# Fitting a nanobody to a Marinomonas head decoration protein

The target is a head decoration protein from Marinomonas, or possibly one domain of it.

Target sequence: MTEVYQKQNIPTTAGSEPTTFANGQVTSGVTCPKLTPLALRTADSQIVVWEPAGSGGAEKALFLSAMAMDTTAGAAQKEVIKGGYFNEAAINWPDGMTAVQKAAAFAGTPISHSVVR

The site consists mostly of loops, with a few strand residues, and the binder is a 126-residue nanobody.

Starting nanobody sequence: QVQLVESGGGLVQAGDSLRLSCAASGRTGSFGLEGWFRQALGKEREFVAVIDLFDGKPYYTDSVKGRFTISRDNAKNTVYLQMNSLKPEDTAVYYCARASYARVNELRNPGEYHYWGQGTQVTVSS

Modelled complex:
Amino acid sequence: MTEVYQKQNIPTTAGSEPTTFANGQVTSGVTCPKLTPLALRTADSQIVVWEPAGSGGAEKALFLSAMAMDTTAGAAQKEVIKGGYFNEAAINWPDGMTAVQKAAAFAGTPISHSVVR
Amino acid sequence: QVQLVESGGGLVQAGDSLRLSCAASGRTGSFGLEGWFRQALGKEREFVAVIDLFDGKPYYTDSVKGRFTISRDNAKNTVYLQMNSLKPEDTAVYYCARASYARVNELRNPGEYHYWGQGTQVTVSS
Repeated sequence: MTEVYQKQNIPTTAGSEPTTFANGQVTSGVTCPKLTPLALRTADSQIVVWEPAGSGGAEKALFLSAMAMDTTAGAAQKEVIKGGYFNEAAINWPDGMTAVQKAAAFAGTPISHSVVR
Repeated sequence: QVQLVESGGGLVQAGDSLRLSCAASGRTGSFGLEGWFRQALGKEREFVAVIDLFDGKPYYTDSVKGRFTISRDNAKNTVYLQMNSLKPEDTAVYYCARASYARVNELRNPGEYHYWGQGTQVTVSS
């Protein structure tokens, strides 16, 4: 139930827009914190960590991790964030991201973010 | 971008200890892998040890287990490799490596690492 996930909607969000969720198979071997950008690999429809310089769908940020993830024991079904409005500083970006790259990362998706002031 | 700077290499005798440091700077994230590869003269670069930057879990190549310890100081954004009971076969250039979104199942693969240090020489005489 999506309502359970919203009861502890602490200051990771940038406004009052509801957080929406999807379910998907996260590929094996992932370790990452909550609010990590994720992508959908087109070859097998598995969720992977977003790789800005990647290919095959990995380069398109589509989701955020809803909780910390650990799939080192194998691929697993996880609930992920597909929409909402988030504090940019709360998102766990990969190394080397500029402000422009962060601002453009989720363009065209139901996820948006800004610097909360 | 991210820069890695190694320090702590040197010449020691068999049985001695050394501690290598790798300081990361620039636009660093809060997850990924960071650690050490080494390259002995005439050999290919090989995995030594890495630490998962999110959960702190260390991973070692078999030949160093029990002798080397990898650790991280989050406040200094620095990863350490404590090398005890050094052997002549540990002689190599040690390179710090960092992956910003590495897959843990591929951690031994140098191709998973996006940033590399300049290398520091460790020489263990008999």

Residues are numbered sequentially along each chain, not by an antibody scheme. Of the nanobody's three binding loops, CDR1 and part of CDR3 meet the target loop from Asn92 to Thr98. CDR2 sits by target Thr31, Pro33 and Asp70, while the middle of CDR3 reaches target Ser28 and Glu51.

All the structures and binding outcomes here are predicted, not measured. Each design modifies the reference, meaning the leading sequence so far, and is compared with it.

## CDR3 and the edge of CDR2

What happens to binding in the Ser100Lys design? It is predicted to fall sharply. The nanobody's Ser100 rests against target Asp95, so a positive lysine might seem a natural partner, yet no reliable bound arrangement emerges. The long side chain may simply not fit. The starting sequence remains the reference.

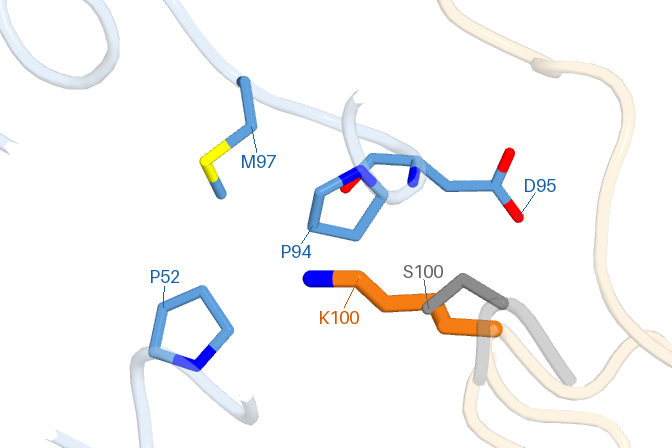
Ser100Lys is laid onto the earlier pose near target Pro52, Pro94, Asp95 and Met97, with the old side chain gray, the new one orange and target residues blue. Here and below, any dashes link polar atoms that lie close in one sampled model; only those that persist from model to model count as bonds in the text.

If Lys57Arg and Ala99Thr were made together, would the nanobody lose grip? No, its predicted grip tightens. In CDR2, Lys57 has no steady partner, whereas arginine just reaches target Thr72. Nanobody position 99 only grazes target Asp95, before and after.

Elsewhere, the nanobody's Ser100 gains a hydrogen bond to the backbone of target Asp95, and its Tyr101 leaves target Val49. The benefit may be indirect, and neither change can claim it alone. Both enter the reference.

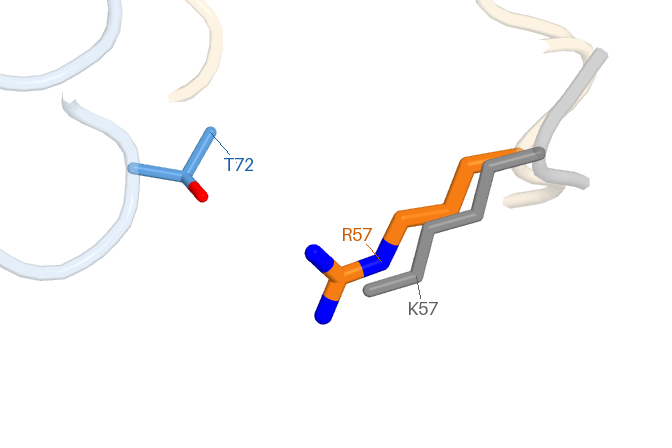
Lys57Arg is shown beside target Thr72.

Should Ser100Arg be considered a gain-of-binding change? No, it brings a large predicted loss and is dropped. The serine nestles against target Pro94 and Asp95 and makes that new hydrogen bond, while the arginine design cannot be placed with confidence. As with lysine, size seems to outweigh a complementary charge.

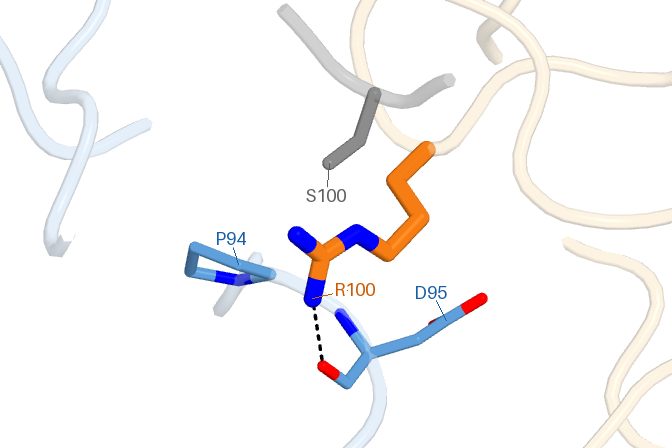
Ser100Arg is shown with target Pro94 and Asp95.

## Across the three binding loops

What do Ser30Thr and Asn105Asp do to binding? It is expected to drop steeply, so neither is kept. In the reference, Ser30 of CDR1 hydrogen-bonds to target Asn92, and Asn105 of CDR3 brushes target Ser28. The new design has no dependable pose. Threonine's extra methyl group or aspartate's negative charge could be responsible, but the two cannot be separated here.

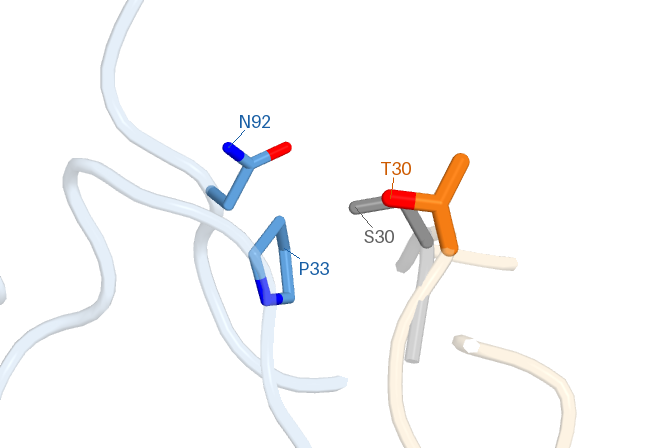
Ser30Thr is laid onto the earlier pose beside target Pro33 and Asn92.

Would a design with Tyr101His and Arg103Pro lose its hold? Yes, the modelled hold loosens greatly, and the reference stands. The nanobody's Tyr101 lies against target Glu51, and its Arg103 forms a salt bridge with the same residue, despite sitting near the positive target Arg41. With both replaced, no convincing complex appears. Histidine offers a smaller ring, while proline removes the charge and constrains the backbone, so either could unsettle CDR3.

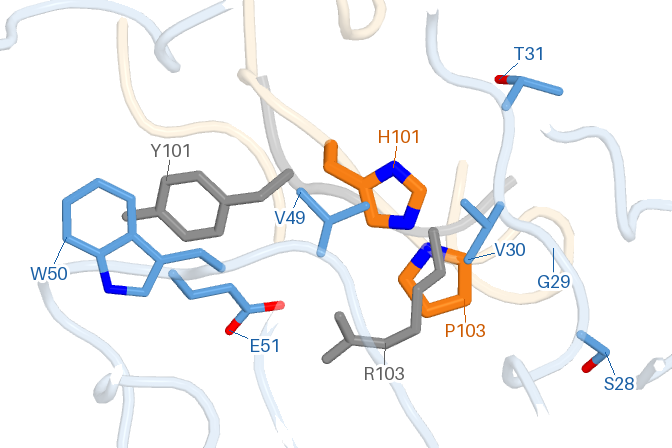
Tyr101His and Arg103Pro are laid onto the earlier pose near target Ser28 to Thr31 and Val49 to Glu51.

Does Phe54Gln count as a gain in binding? No, predicted binding is far weaker. Phe54 in CDR2 covers target Cys32, Pro33 and Ala68, while glutamine keeps only Pro33. A new contact between nanobody Phe31 and target Asn92 does not compensate. This largely nonpolar patch probably suits a broad aromatic ring better than a flexible amide, and the phenylalanine stays.

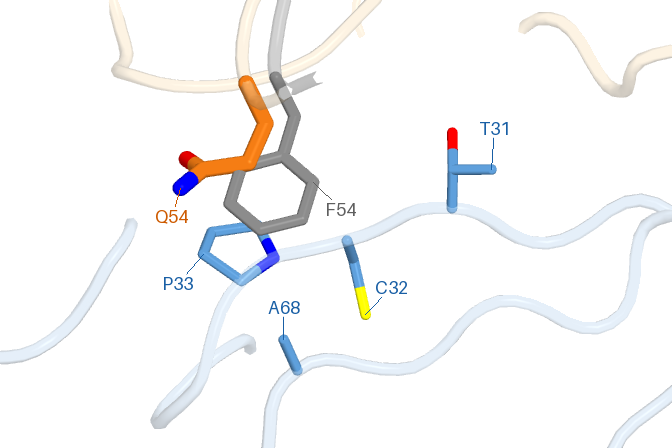
Phe54Gln is shown with target Thr31, Cys32, Pro33 and Ala68.

## Around the target's Asp95 loop

How does binding respond to Ser100Arg paired with Leu107Ile? The prediction is a steep decline, and both are discarded. The serine's contacts with target Pro94 and Asp95 give way to an uncertain pose. Nanobody Leu107 has no stable contact to begin with, and swapping it does not rescue the arginine.

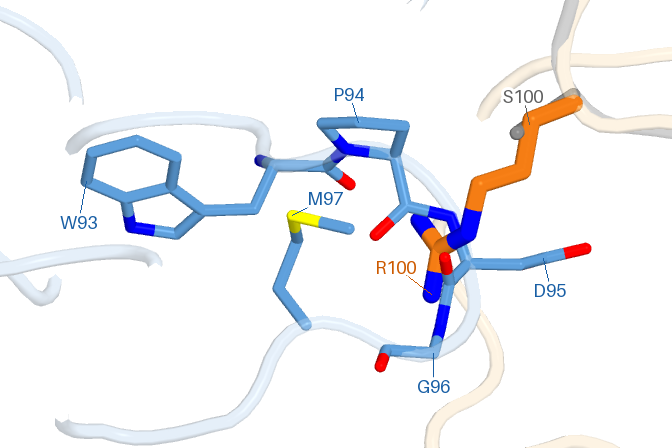
Ser100Arg is laid onto the earlier pose beside target Trp93 to Met97.

If Tyr115Arg were made, would the grip loosen? Yes, by a wide predicted margin, so the tyrosine stays. Tyr115, at the end of CDR3, lies against target Asp95, and the arginine design finds no trustworthy placement. The ring's shape seems to matter more here than an added positive charge beside the acid.

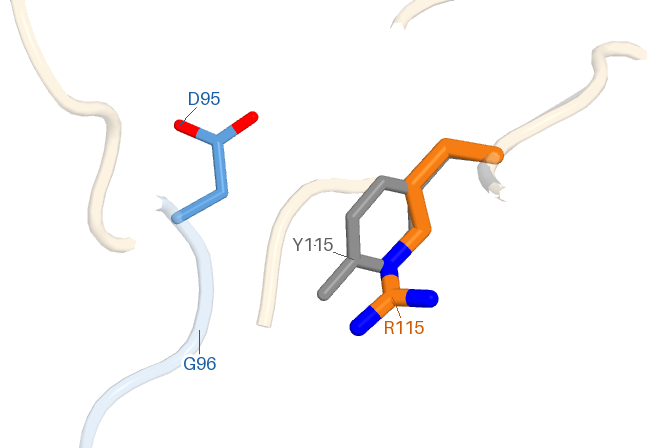
Tyr115Arg is laid onto the earlier pose near target Asp95 and Gly96.

Is Phe31Tyr with Asp52Glu a gain-of-binding design? Yes, it gains predicted binding and becomes the reference. Phe31 in CDR1 touches target Pro33, Thr36, Val49 and Pro94. Tyrosine gives up Val49, adds target Asn92 and Trp93, and hydrogen-bonds to the Asn92 backbone, as its hydroxyl equips it to do.

In CDR2, the longer Glu52 keeps the hydrogen bond to target Thr31 and now also rests against it. Both changes extend existing chemistry, and together they appear to outweigh the loss of the salt bridge from nanobody Arg103 to target Glu51.

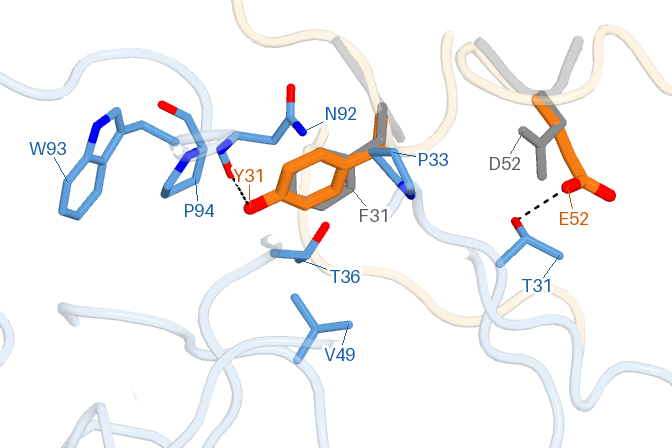
Phe31Tyr and Asp52Glu are shown with target Thr31, Pro33, Thr36, Val49 and Asn92 to Pro94.

What happens when Gly29Ser and Ser100Pro are made in the nanobody? Computed binding goes far down, and neither is carried forward. Ser29 keeps glycine's backbone hydrogen bond to target Asp95, adds another bond to it, and presses against target Pro94 and Asp95. Pro100 touches both residues too, but loses serine's bond to the Asp95 backbone, and nanobody Tyr31 slips off Pro94. Those losses, or reduced backbone freedom, may cost more than the new contacts provide.

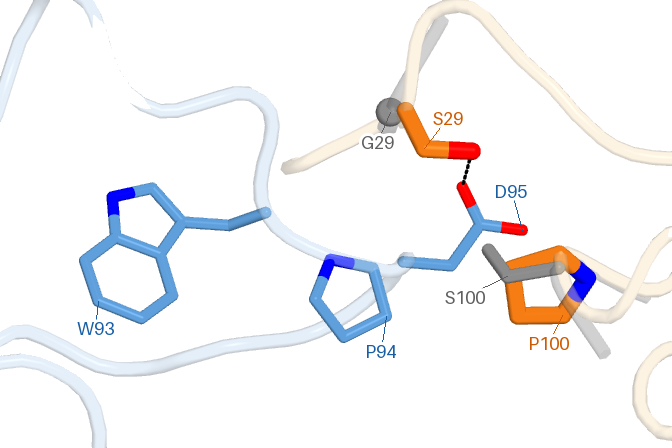
Gly29Ser and Ser100Pro are shown beside target Trp93, Pro94 and Asp95.

## The target's Ser28 and Asp70 loops

Would Arg103Gln with Asn105Leu weaken the grip? Yes, it is predicted to loosen, leaving the reference as it is. Nanobody Arg103 leans on target Gly29, whereas glutamine only skims target Thr27, Gly29 and Val48. Leucine cannot reproduce the hydrogen bond from nanobody Asn105 to target Ser28. Removing the like charge near target Arg41 apparently does not make up for this, even with an added bond from nanobody Ser100 to target Asp95.

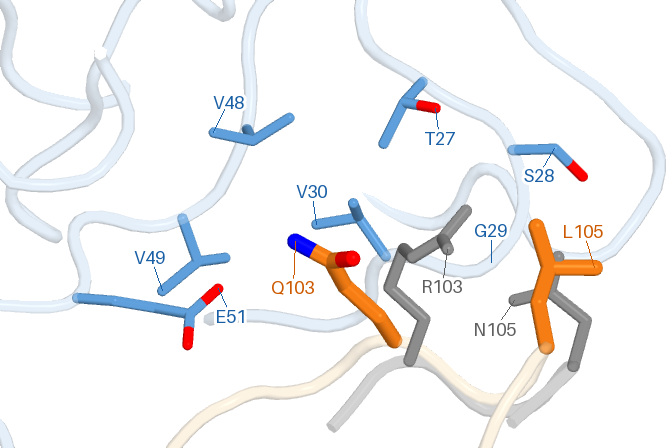
Arg103Gln and Asn105Leu are shown with target Thr27 to Val30, Val48, Val49 and Glu51.

Should Ser30His with Arg57Ile be called a gain? No, the expected loss of binding is large, and the pair is set aside. In the current reference, Ser30 hydrogen-bonds to target Asn92 and Arg57 forms a salt bridge with target Asp70. The altered nanobody has no well-defined pose. Isoleucine cannot pair with an acid, and histidine may crowd the serine's spot, so either could be at fault.

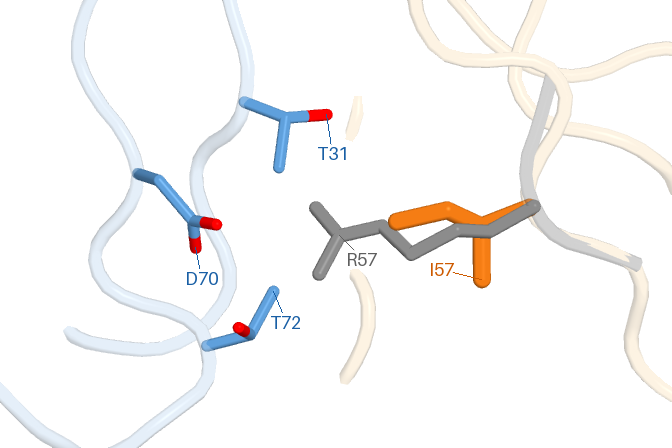
Arg57Ile is laid onto the earlier pose near target Thr31, Asp70 and Thr72.

What does Asp55Leu do to binding? It is predicted to go up, and leucine joins the reference. Asp55 in CDR2 holds a negative charge close to target Asp70. Leucine, similar in shape but uncharged, settles against target Thr31 and Asp70, probably trading repulsion for useful packing. The nanobody's Tyr31 also reaches target Cys32, and its Ser100 adds a hydrogen bond to target Asp95.

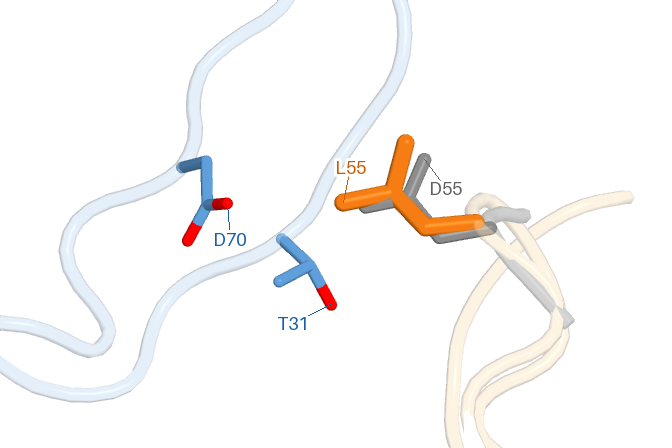
Asp55Leu is shown with target Thr31 and Asp70.

## The partners of target Asp95 and Asp70

If Ser100Asn and Tyr115Phe were made, would the nanobody lose grip? Yes, its modelled grip loosens, so neither is adopted. Asparagine preserves serine's hydrogen bonds to target Asp95 and adds packing there, while phenylalanine touches Asp95 as tyrosine does. Nanobody Tyr31 loses target Cys32, but otherwise the contacts do little to explain the decline.

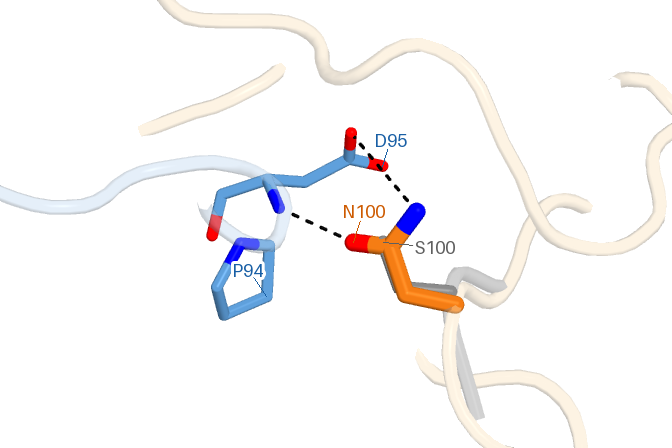
Ser100Asn is shown beside target Pro94 and Asp95.

Do Arg57Leu and Arg98His amount to a gain in binding? No, predicted binding falls, and both arginines stay. Nanobody Arg57 has a salt bridge to target Asp70 and a hydrogen bond to target Thr72, while leucine merely grazes Thr72. Histidine reduces nanobody Arg98's packing and salt bridge with target Asp95 to a hydrogen bond. The nanobody's Arg27 also lets go of target Gly96 and Thr98. A few contacts form elsewhere, but apparently not enough to offset these losses.

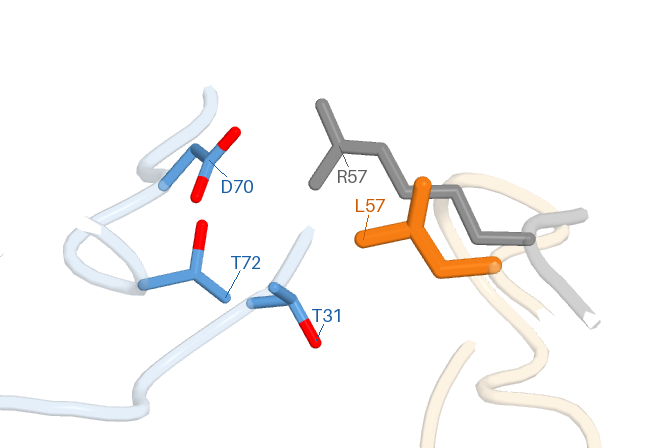
Arg57Leu is shown with target Thr31, Asp70 and Thr72.

## The whole interface

The best design overall carries Phe31Tyr, Asp52Glu, Asp55Leu, Lys57Arg and Ala99Thr. It is predicted to bind far better than the start, with a confidently modelled interface.

Final nanobody sequence: QVQLVESGGGLVQAGDSLRLSCAASGRTGSYGLEGWFRQALGKEREFVAVIELFLGRPYYTDSVKGRFTISRDNAKNTVYLQMNSLKPEDTAVYYCARTSYARVNELRNPGEYHYWGQGTQVTVSS

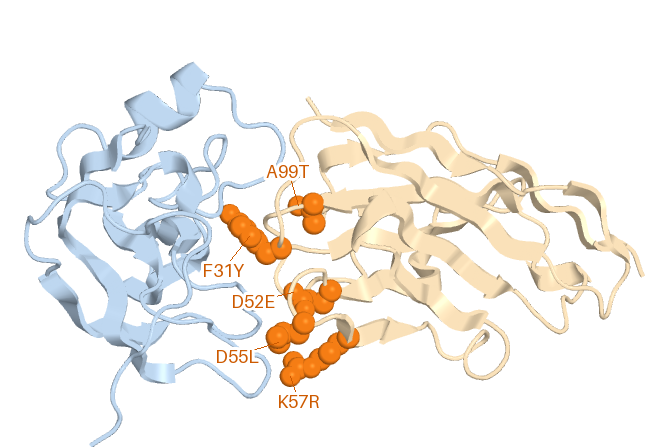
The final complex is shown with the target pale blue, the nanobody pale orange and side chains that differ from the start as orange spheres.

Around target Asp95, the predictions favor a small, hydrogen-bonding serine at nanobody position 100, alongside Arg98 and Tyr115. They favor aromatic rings around target Pro33, supplied by nanobody Tyr31 and Phe54. Facing target Thr31 and Asp70, the preferred nanobody set is a hydrogen-bonding Glu52, an uncharged Leu55 and a positive Arg57. The nanobody's Gly29, Ser30, Tyr101, Arg103 and Asn105 also look worth keeping, although the evidence for these, as for positions 31, 52, 57 and 98, comes only from paired changes.

On the nanobody, the predictions argue against a negative charge at 55, losing the ring at 54 and, less certainly, proline at 100 or 103. They weigh heavily against long positive side chains at 100 or 115, however inviting the target's nearby aspartate looks.